The binder covered a largely helical surface of NusB, a bacterial transcription antitermination protein. Aromatic and aliphatic side chains made up much of this surface, while polar groups and the exposed backbone of nearby loops offered hydrogen bonds.

Target sequence: MADQESSSSRSAGNASRSTARLAAVQALYQHAIAGTPVERIISEGIHHSFAGALDDQELVPPDRALFARIVRGVHARRADLDGLVDGALEGSWSRDRLETLLVAILRAGCWELLDAADPPTRIVIKDYIDLTHAFFAGREPGMVNAVLDKIARRVRDDLAPAGAASTDG

The starting design was a helical minibinder of 73 residues: MTKKELQELKKNMNKLVERYVKNTGSPNAKYVKVFFDTFFDILEKLDEEERDKIMDKHKDEFEYIFKHIKKVI

In silico complex, binder last:
């Protein structure tokens, strides 16, 4: 049984997690915009059109377990996640005035930082910043970076300063 | 929004997003194309009333995102 993955296998795993995050943000957006029930999204899994569109762009299939965990996790803990996001937003930013897509990105990112740290914190945050950059040119990626970094310092061991809040909270 | 109007919007948006993928070299531009291809297929399966409701509520957000894409290309 091999204990190590090749660099190529690790890159494929990272790519499948990136497309899973995109799929999860898409699903959360569909729920928010079209009202599609979350339980239907989870039971149907990755939308056929999403999978086909990924293939058309020569992108890898998403990690289906990660997709389901993000969507289910955000739905189950929405109020807690919104509270963390609200506490981390600074200046004139207010969650209820953010674009629906930005809120989906922040909720997904926040949830994944609270979950077990399978990928390192920097990889998680970078992926959500990259998603934000794809859709928004203004101050939004910087805001997402600041919010997720602040949340991570409170809940993740690999970035938290000495005396940071417990990761159990 | 009729199916004909949706197809015209989809066609115009696909042209814009395909230019974004081609012109920016951004690895995430492909993610935008996947996202919107999926979203338009979801809209296509809704009736006119549901499509109108979504567009009435969210078109400013769509326009904001596409304003960004237009600036990059």
């Amino acid at each position: 049984m091999a204990d190590q993955e090749s660099s190529s296998s690790r890159s494929a795993g990272n790519a499948s997690r990136s497309t899973a995050r995109l799929a999860a943000v898409q699903a959360l957006y569909q729920h928010a915009i079209a009202g599609t029930p979350v339980e239907r999204i989870i039971s149907e899994g990755i939308h056929h059109s999403f999978a086909g569109a990924l293939d058309d762009q020569e992108l890898v299939p998403p990690d289906r377990a990660l997709f389901a965990r993000i969507v289910r996790g955000v739905h189950a803990r929405r109020a807690d996640l919104d509270g963390l996001v609200d506490g981390a937003l600074e200046g004139s930013w207010s969650r209820d005035r953010l674009e629906t897509l930005l809120v989906a990105i922040l909720r997904a990112g926040c949830w994944e930082l609270l979950d077990a740290a399978d990928p390192p914190t920097r990889i998680v945050i970078k992926d959500y910043i990259d998603l934000t950059h794809a859709f928004f040119a203004g101050r939004e990626p910087g805001m997402v970076n600041a919010v997720l970094d602040k949340i991570a310092r409170r809940v993740r061991d690999d970035l938290a300063p000495a005396g940071a809040a417990s990761t159990d909270g | 929004m009729t199916k004909k109007e949706l197809q015209e919007l989809k066609k115009n948006m696909n042209k814009l997003v395909e230019r974004y993928v081609k012109n920016t070299g951004s690895p995430n531009a492909k993610y935008v194309k996947v996202f919107f291809d999926t979203f338009f297929d979801i809209l296509e399966k809704l009736d006119e009333e549901e499509r109108d409701k979504i567009m009435d509520k969210h078109k400013d957000e769509f326009e904001y995102i596409f304003k960004h894409i237009k600036k990059v290309i």

Its second helix lay across target L22, Y29, F50 and F135, and its third ran from target I33 past T100 to the loop around F136. All structures and binding effects described here were computed, not measured. Each mutant was compared with the template, meaning the best design at that point.

## Mutant 1: V34A+F35Y+F39Y+I54E

The binder was modified through V34A+F35Y+F39Y+I54E, and its predicted affinity fell sharply. No reliable pose emerged, so only the old contacts could be examined. Binder V34 had sat against target L22 and F50, F35 and F39 against target Y29, and I54 against target I33 and A34. Less bulk or more polarity at these largely hydrophobic contacts may have hurt, but no single mutation could be blamed.

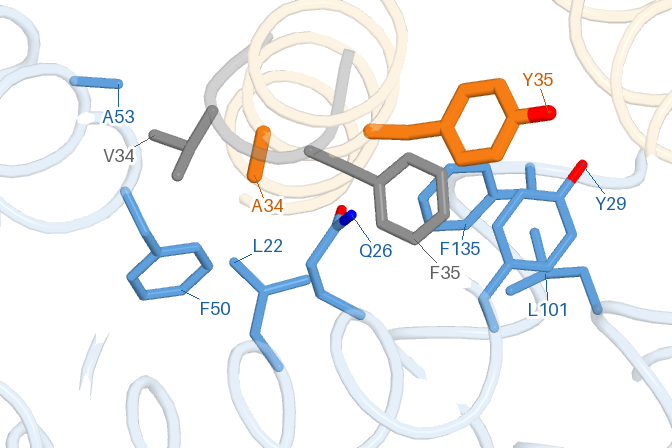
V34A and F35Y are overlaid on the template's pose near target L22, Y29, F50 and F135, with old side chains gray, new ones orange and target residues blue. Only one of the repeated predictions is pictured each time, with dashes for its possible hydrogen bonds; the description keeps to bonds found in a majority of the models.

## Mutant 2: V34L

With V34L in place, predicted binding was far weaker than for the template. On the second helix, valine had nestled among target L22, F50, A53, L54 and Q57, whereas leucine reached only L22. Binder F36 also lost target F135, and binder T38 lost target H47 and F50. The longer side chain probably fitted the pocket poorly and disturbed the seating of the helix.

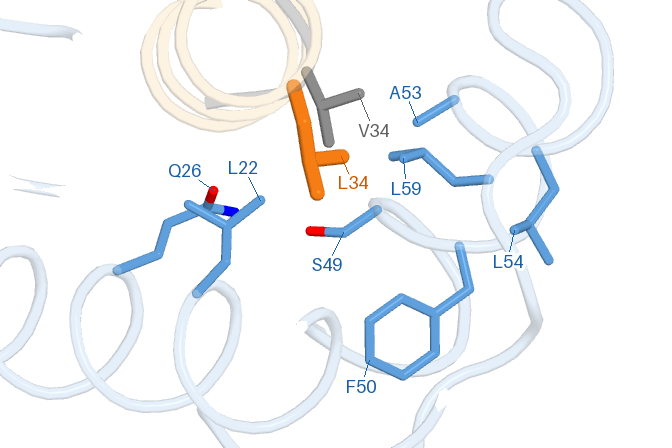
V34L is shown with target L22, F50, A53 and L54.

## Mutant 3: H58Y

Against the template, H58Y likely tied on predicted binding and was not kept. Tyrosine preserved this third-helix position's contact with target I33 and added a hydrogen bond to the backbone of target A32. Meanwhile, binder E61 lost its bond to the target L101 backbone and binder H68 left target F135, so gains and losses may have cancelled.

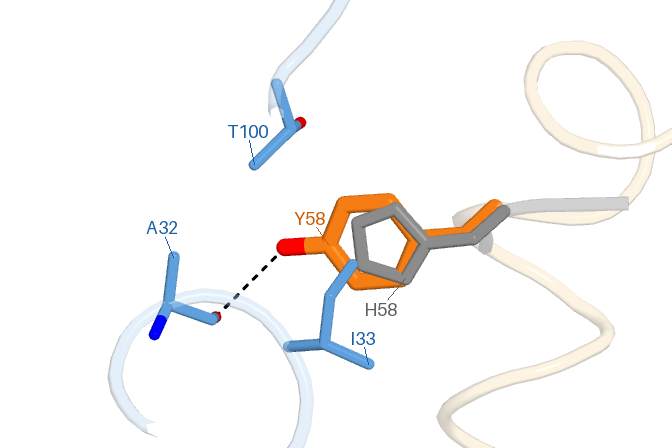
H58Y is shown beside target A32, I33 and T100.

## Mutant 4: Y31K+V32A+F39L+I42V

The second helix was altered through Y31K+V32A+F39L+I42V, and computed affinity rose. Binder Y31 had touched target T19, L22, L59 and L131, while lysine kept only L22. Binder A32 just grazed target A134 and F135, L39 kept target Y29 but not I33, and V42 kept target Q30 but not H47. Elsewhere, binder H58 gained target T100, and binder K30 lost its bond to the target Q57 backbone.

These mostly reduced contacts did not explain the gain. A less bulky helix face may have settled more comfortably, though no mutation was tested alone. All four were carried forward in the new template.

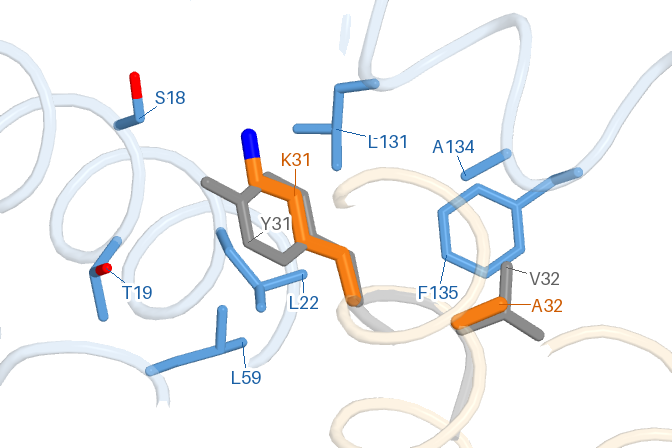
Y31K and V32A are shown with target T19, L22, L59, L131, A134 and F135.

## Mutant 5: H58Q

With H58Q in place, modelled binding was stronger than for the template. Histidine had rested against target I33 and T100. Glutamine kept I33, lay against target Y29 and hydrogen-bonded to Y29 and T100. Its flexible amide, able to donate and accept hydrogen bonds, probably suited these hydroxyl groups better than a ring did.

Binder A32 also gained target F135 and binder H68 bonded to the target G138 backbone, while binder E61 and F62 lost their respective contacts with target L101 and Y29. H58Q joined the template.

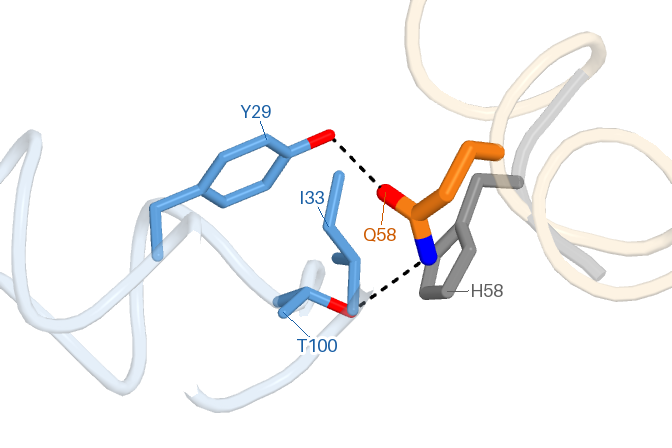
H58Q is shown among target Y29, I33 and T100.

## Mutant 6: N28Q+L39F+E61L+F62L

Against the template, N28Q+L39F+E61L+F62L was predicted to lose heavily on binding. Binder Q28 added target H133 and F39 regained target I33, while L62 made no lasting contact where phenylalanine had made little. Binder E61 had hydrogen-bonded to the side chain and backbone of target T100. Leucine could not, and instead touched target Y29, E99 and F136. Binder Q58 lost its T100 bond too, making this polar network a plausible source of the loss.

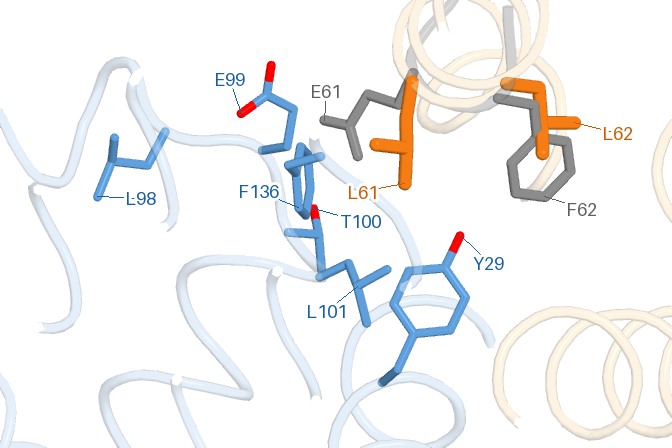
E61L and F62L are shown near target Y29, E99, T100 and F136.

## Mutant 7: E61I

The binder was changed through E61I alone, and its predicted affinity dropped steeply. Isoleucine touched target E99 and F136, but the hydrogen bonds from binder positions 61 and 58 to target T100 again disappeared. This single mutation suggested that glutamate anchored the third helix in a way that hydrophobic contact could not replace.

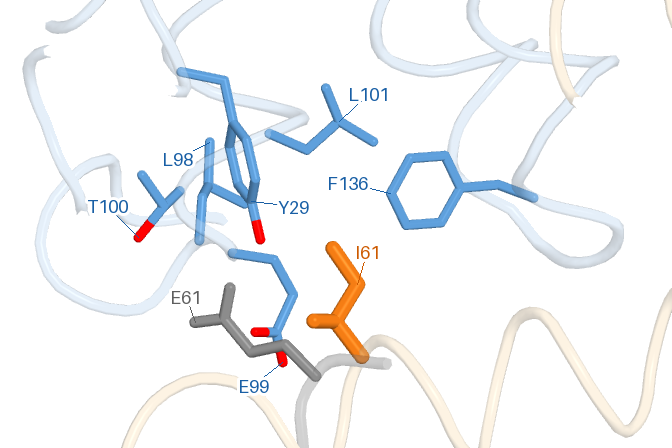
E61I is shown with target E99, T100, L101 and F136.

## Mutant 8: F35Q

With F35Q in place, binding was expected to be far weaker than for the template. From the middle of the interface, the phenyl ring had contacted target Q26, Y29, L101 and F135. The mutant could not be placed with confidence. A polar amide was presumably a poor substitute for a broad, nonpolar ring in this mostly hydrophobic site.

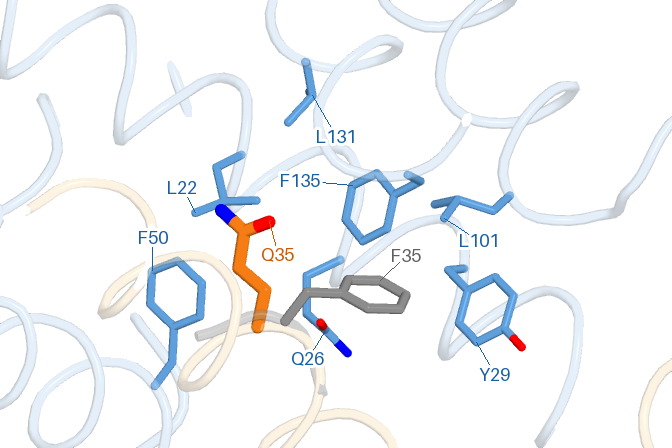
F35Q is overlaid on the template's pose among target Q26, Y29, L101 and F135.

## Mutant 9: Y20L

Against the template, Y20L likely lost on computed binding. Tyrosine had reached from the first helix to hydrogen-bond with the backbone of target A134, and leucine, shorter and lacking a hydroxyl, found no stable contact. Losing that tether probably mattered, although other contacts went too, including the bond from binder D41 to target S49.

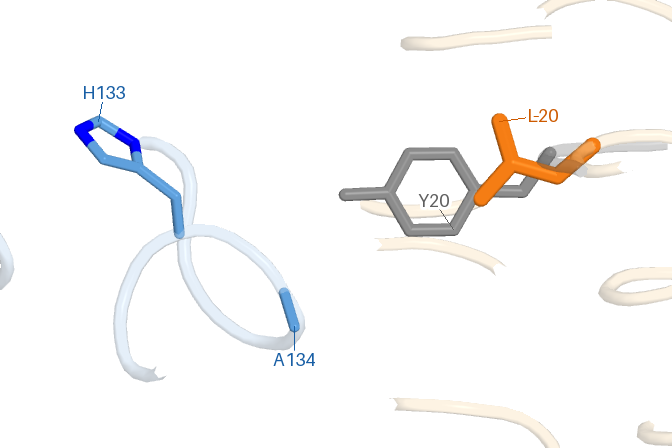
Y20L is shown beside target H133 and A134.

## Mutant 10: A32E

The second helix was modified through A32E, and modelled affinity fell a long way. Glutamate still touched target F135, but binder Y20 lost its backbone bond to target A134, as did binder H68 to target A137 and G138. A long, charged side chain beside the aromatic ring may have been costly to bury and disruptive to its neighbours.

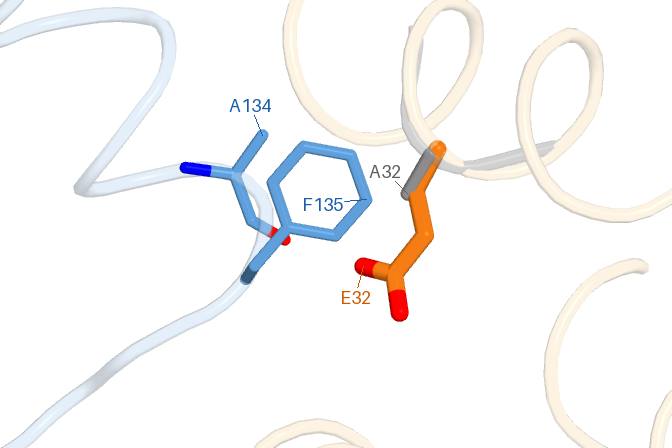
A32E is shown against target A134 and F135.

## Mutant 11: T38V

With T38V in place, predicted binding was about the same as for the template, which stayed unchanged. Valine, similar in shape to threonine, kept target Q26 and F50 and added S49. The hydroxyl at this second-helix position therefore seemed dispensable. The bond from binder H68 to target G138 also vanished without evident cost.

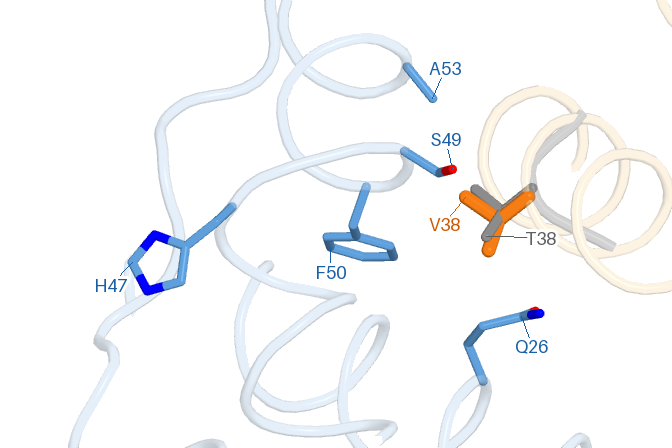
T38V is shown with target Q26, S49 and F50.

## Mutant 12: K30R+F35P+E61D+H68L

Against the template, K30R+F35P+E61D+H68L lost by a wide margin on predicted binding. No trustworthy pose was obtained. Proline removed the ring that had met target Y29 and F135 and may have distorted the second helix. Aspartate shortened the reach toward target T100, and leucine's side chain could not bond to the target loop at A137. Their effects could not be separated from each other or from that of K30R beside target Q57 and L59.

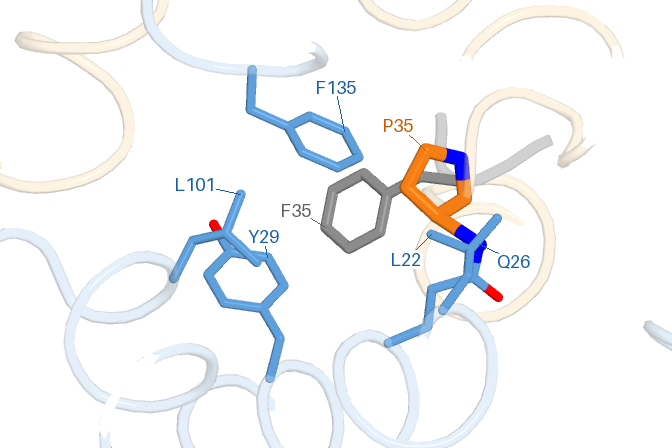
F35P is shown with target L22, Q26, Y29, L101 and F135.

## Mutant 13: A32V+I54L+I65F+H68Q

The binder received A32V+I54L+I65F+H68Q, and its computed affinity fell markedly. Binder V32 added target A134, L54 lost target A34, and F65 exchanged target F135 for L101. Binder Q68 kept the backbone bond to target A137 but lost histidine's other loop contacts. Extra bulk near target F135 and thinner coverage of the loop may both have contributed.

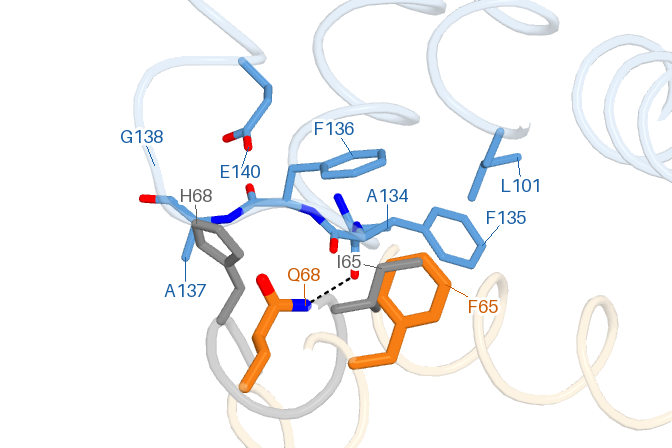
H68Q and I65F are shown near target L101, F135, F136, A137 and G138.

## Mutant 14: Y20H

With Y20H in place, modelled binding was weaker than for the template. Although histidine can form hydrogen bonds, it did not keep the one to the target A134 backbone or make any persistent contact. Together with Y20L, this suggested that the position needed tyrosine's reach as well as a donor group.

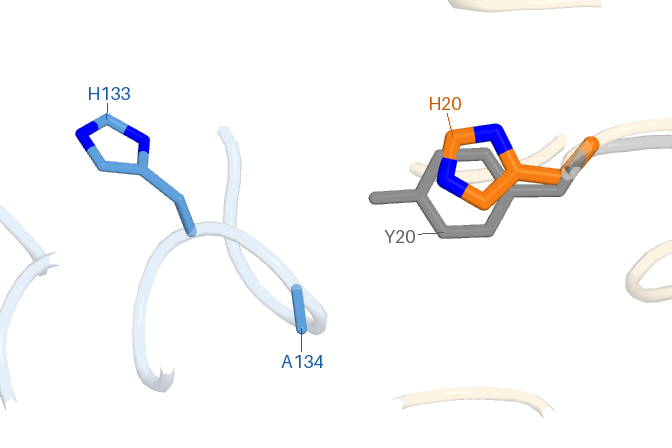
Y20H is shown next to target H133 and A134.

## Mutant 15: F36N

Against the template, F36N likely lost on predicted binding. Phenylalanine had leaned from the second helix onto target F135. Asparagine did not engage the target consistently, and binder A32 lost F135 as well. The small polar residue probably left that target ring less well covered.

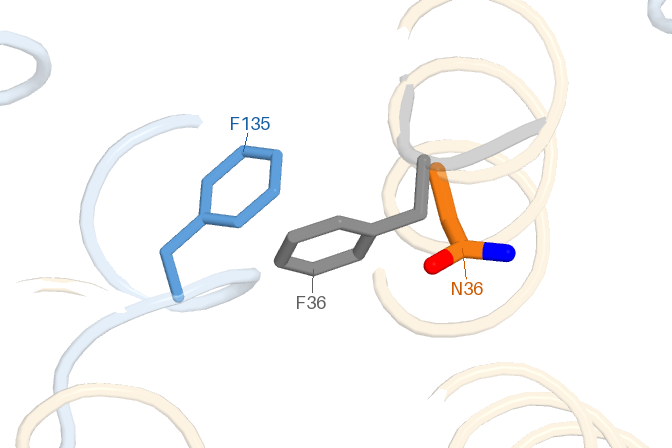
F36N is shown with target F135.

## Mutant 16: K31R+F35E+E61D+I65V

The binder was modified through K31R+F35E+E61D+I65V, and its expected affinity dropped sharply. It adopted a different pose, in which binder R31 met target L101, F135 and F136 rather than L22. Binder E35 touched target Y29 but lay near the like charge of target E99, while binder D61 and V65 made no sustained contact. Loss of the central ring and of the bonds to target T100 may together have unseated the binder.

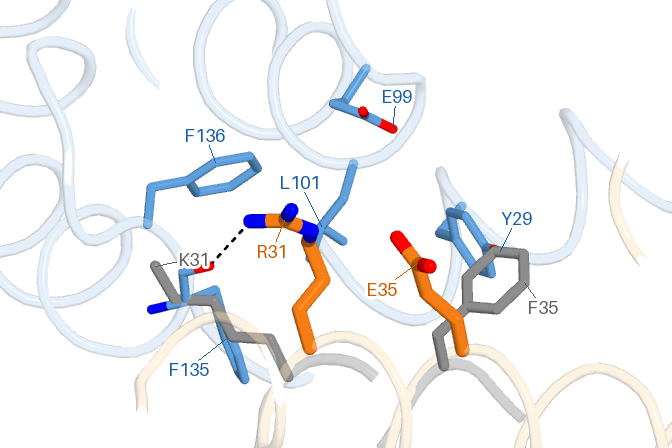
K31R and F35E are shown near target Y29, E99, L101, F135 and F136, with the template overlaid on the new pose.

## The resulting design

The best design was mutant 5, carrying Y31K+V32A+F39L+I42V+H58Q. It had a confidently modelled interface and was predicted to bind far better than the start.

Final sequence: MTKKELQELKKNMNKLVERYVKNTGSPNAKKAKVFFDTLFDVLEKLDEEERDKIMDKQKDEFEYIFKHIKKVI

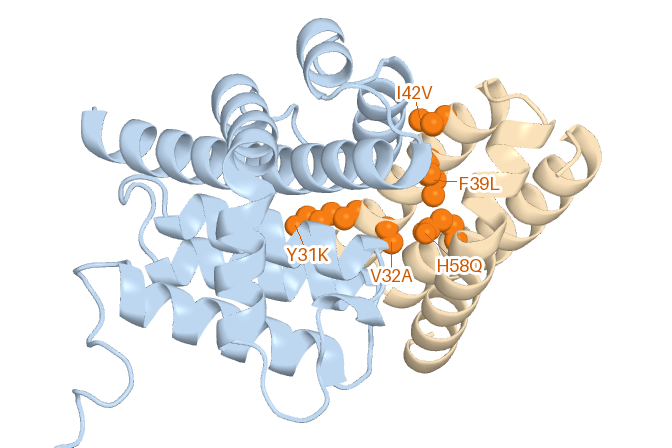
The whole final complex is shown with the target pale blue, the binder pale orange and side chains that differ from the start as orange spheres.

On the binder's second helix, the predictions favored a closely fitted hydrophobic face: valine at 34 in the pocket by target L22 and F50, phenylalanine at 35 between target Y29 and F135, and phenylalanine at 36 against F135. Binder K31, A32, L39 and V42 were favored as a group, and position 38 accepted threonine or valine.

Around that face, they favored hydrogen-bonding side chains with enough reach: tyrosine at 20 for the target A134 backbone, glutamine at 58 for target Y29 and T100, and glutamate at 61 for T100. They argued against leucine at 34, glutamate at 32, polar replacements for the rings at 35 and 36, shorter residues at 20, and hydrophobic ones at 61.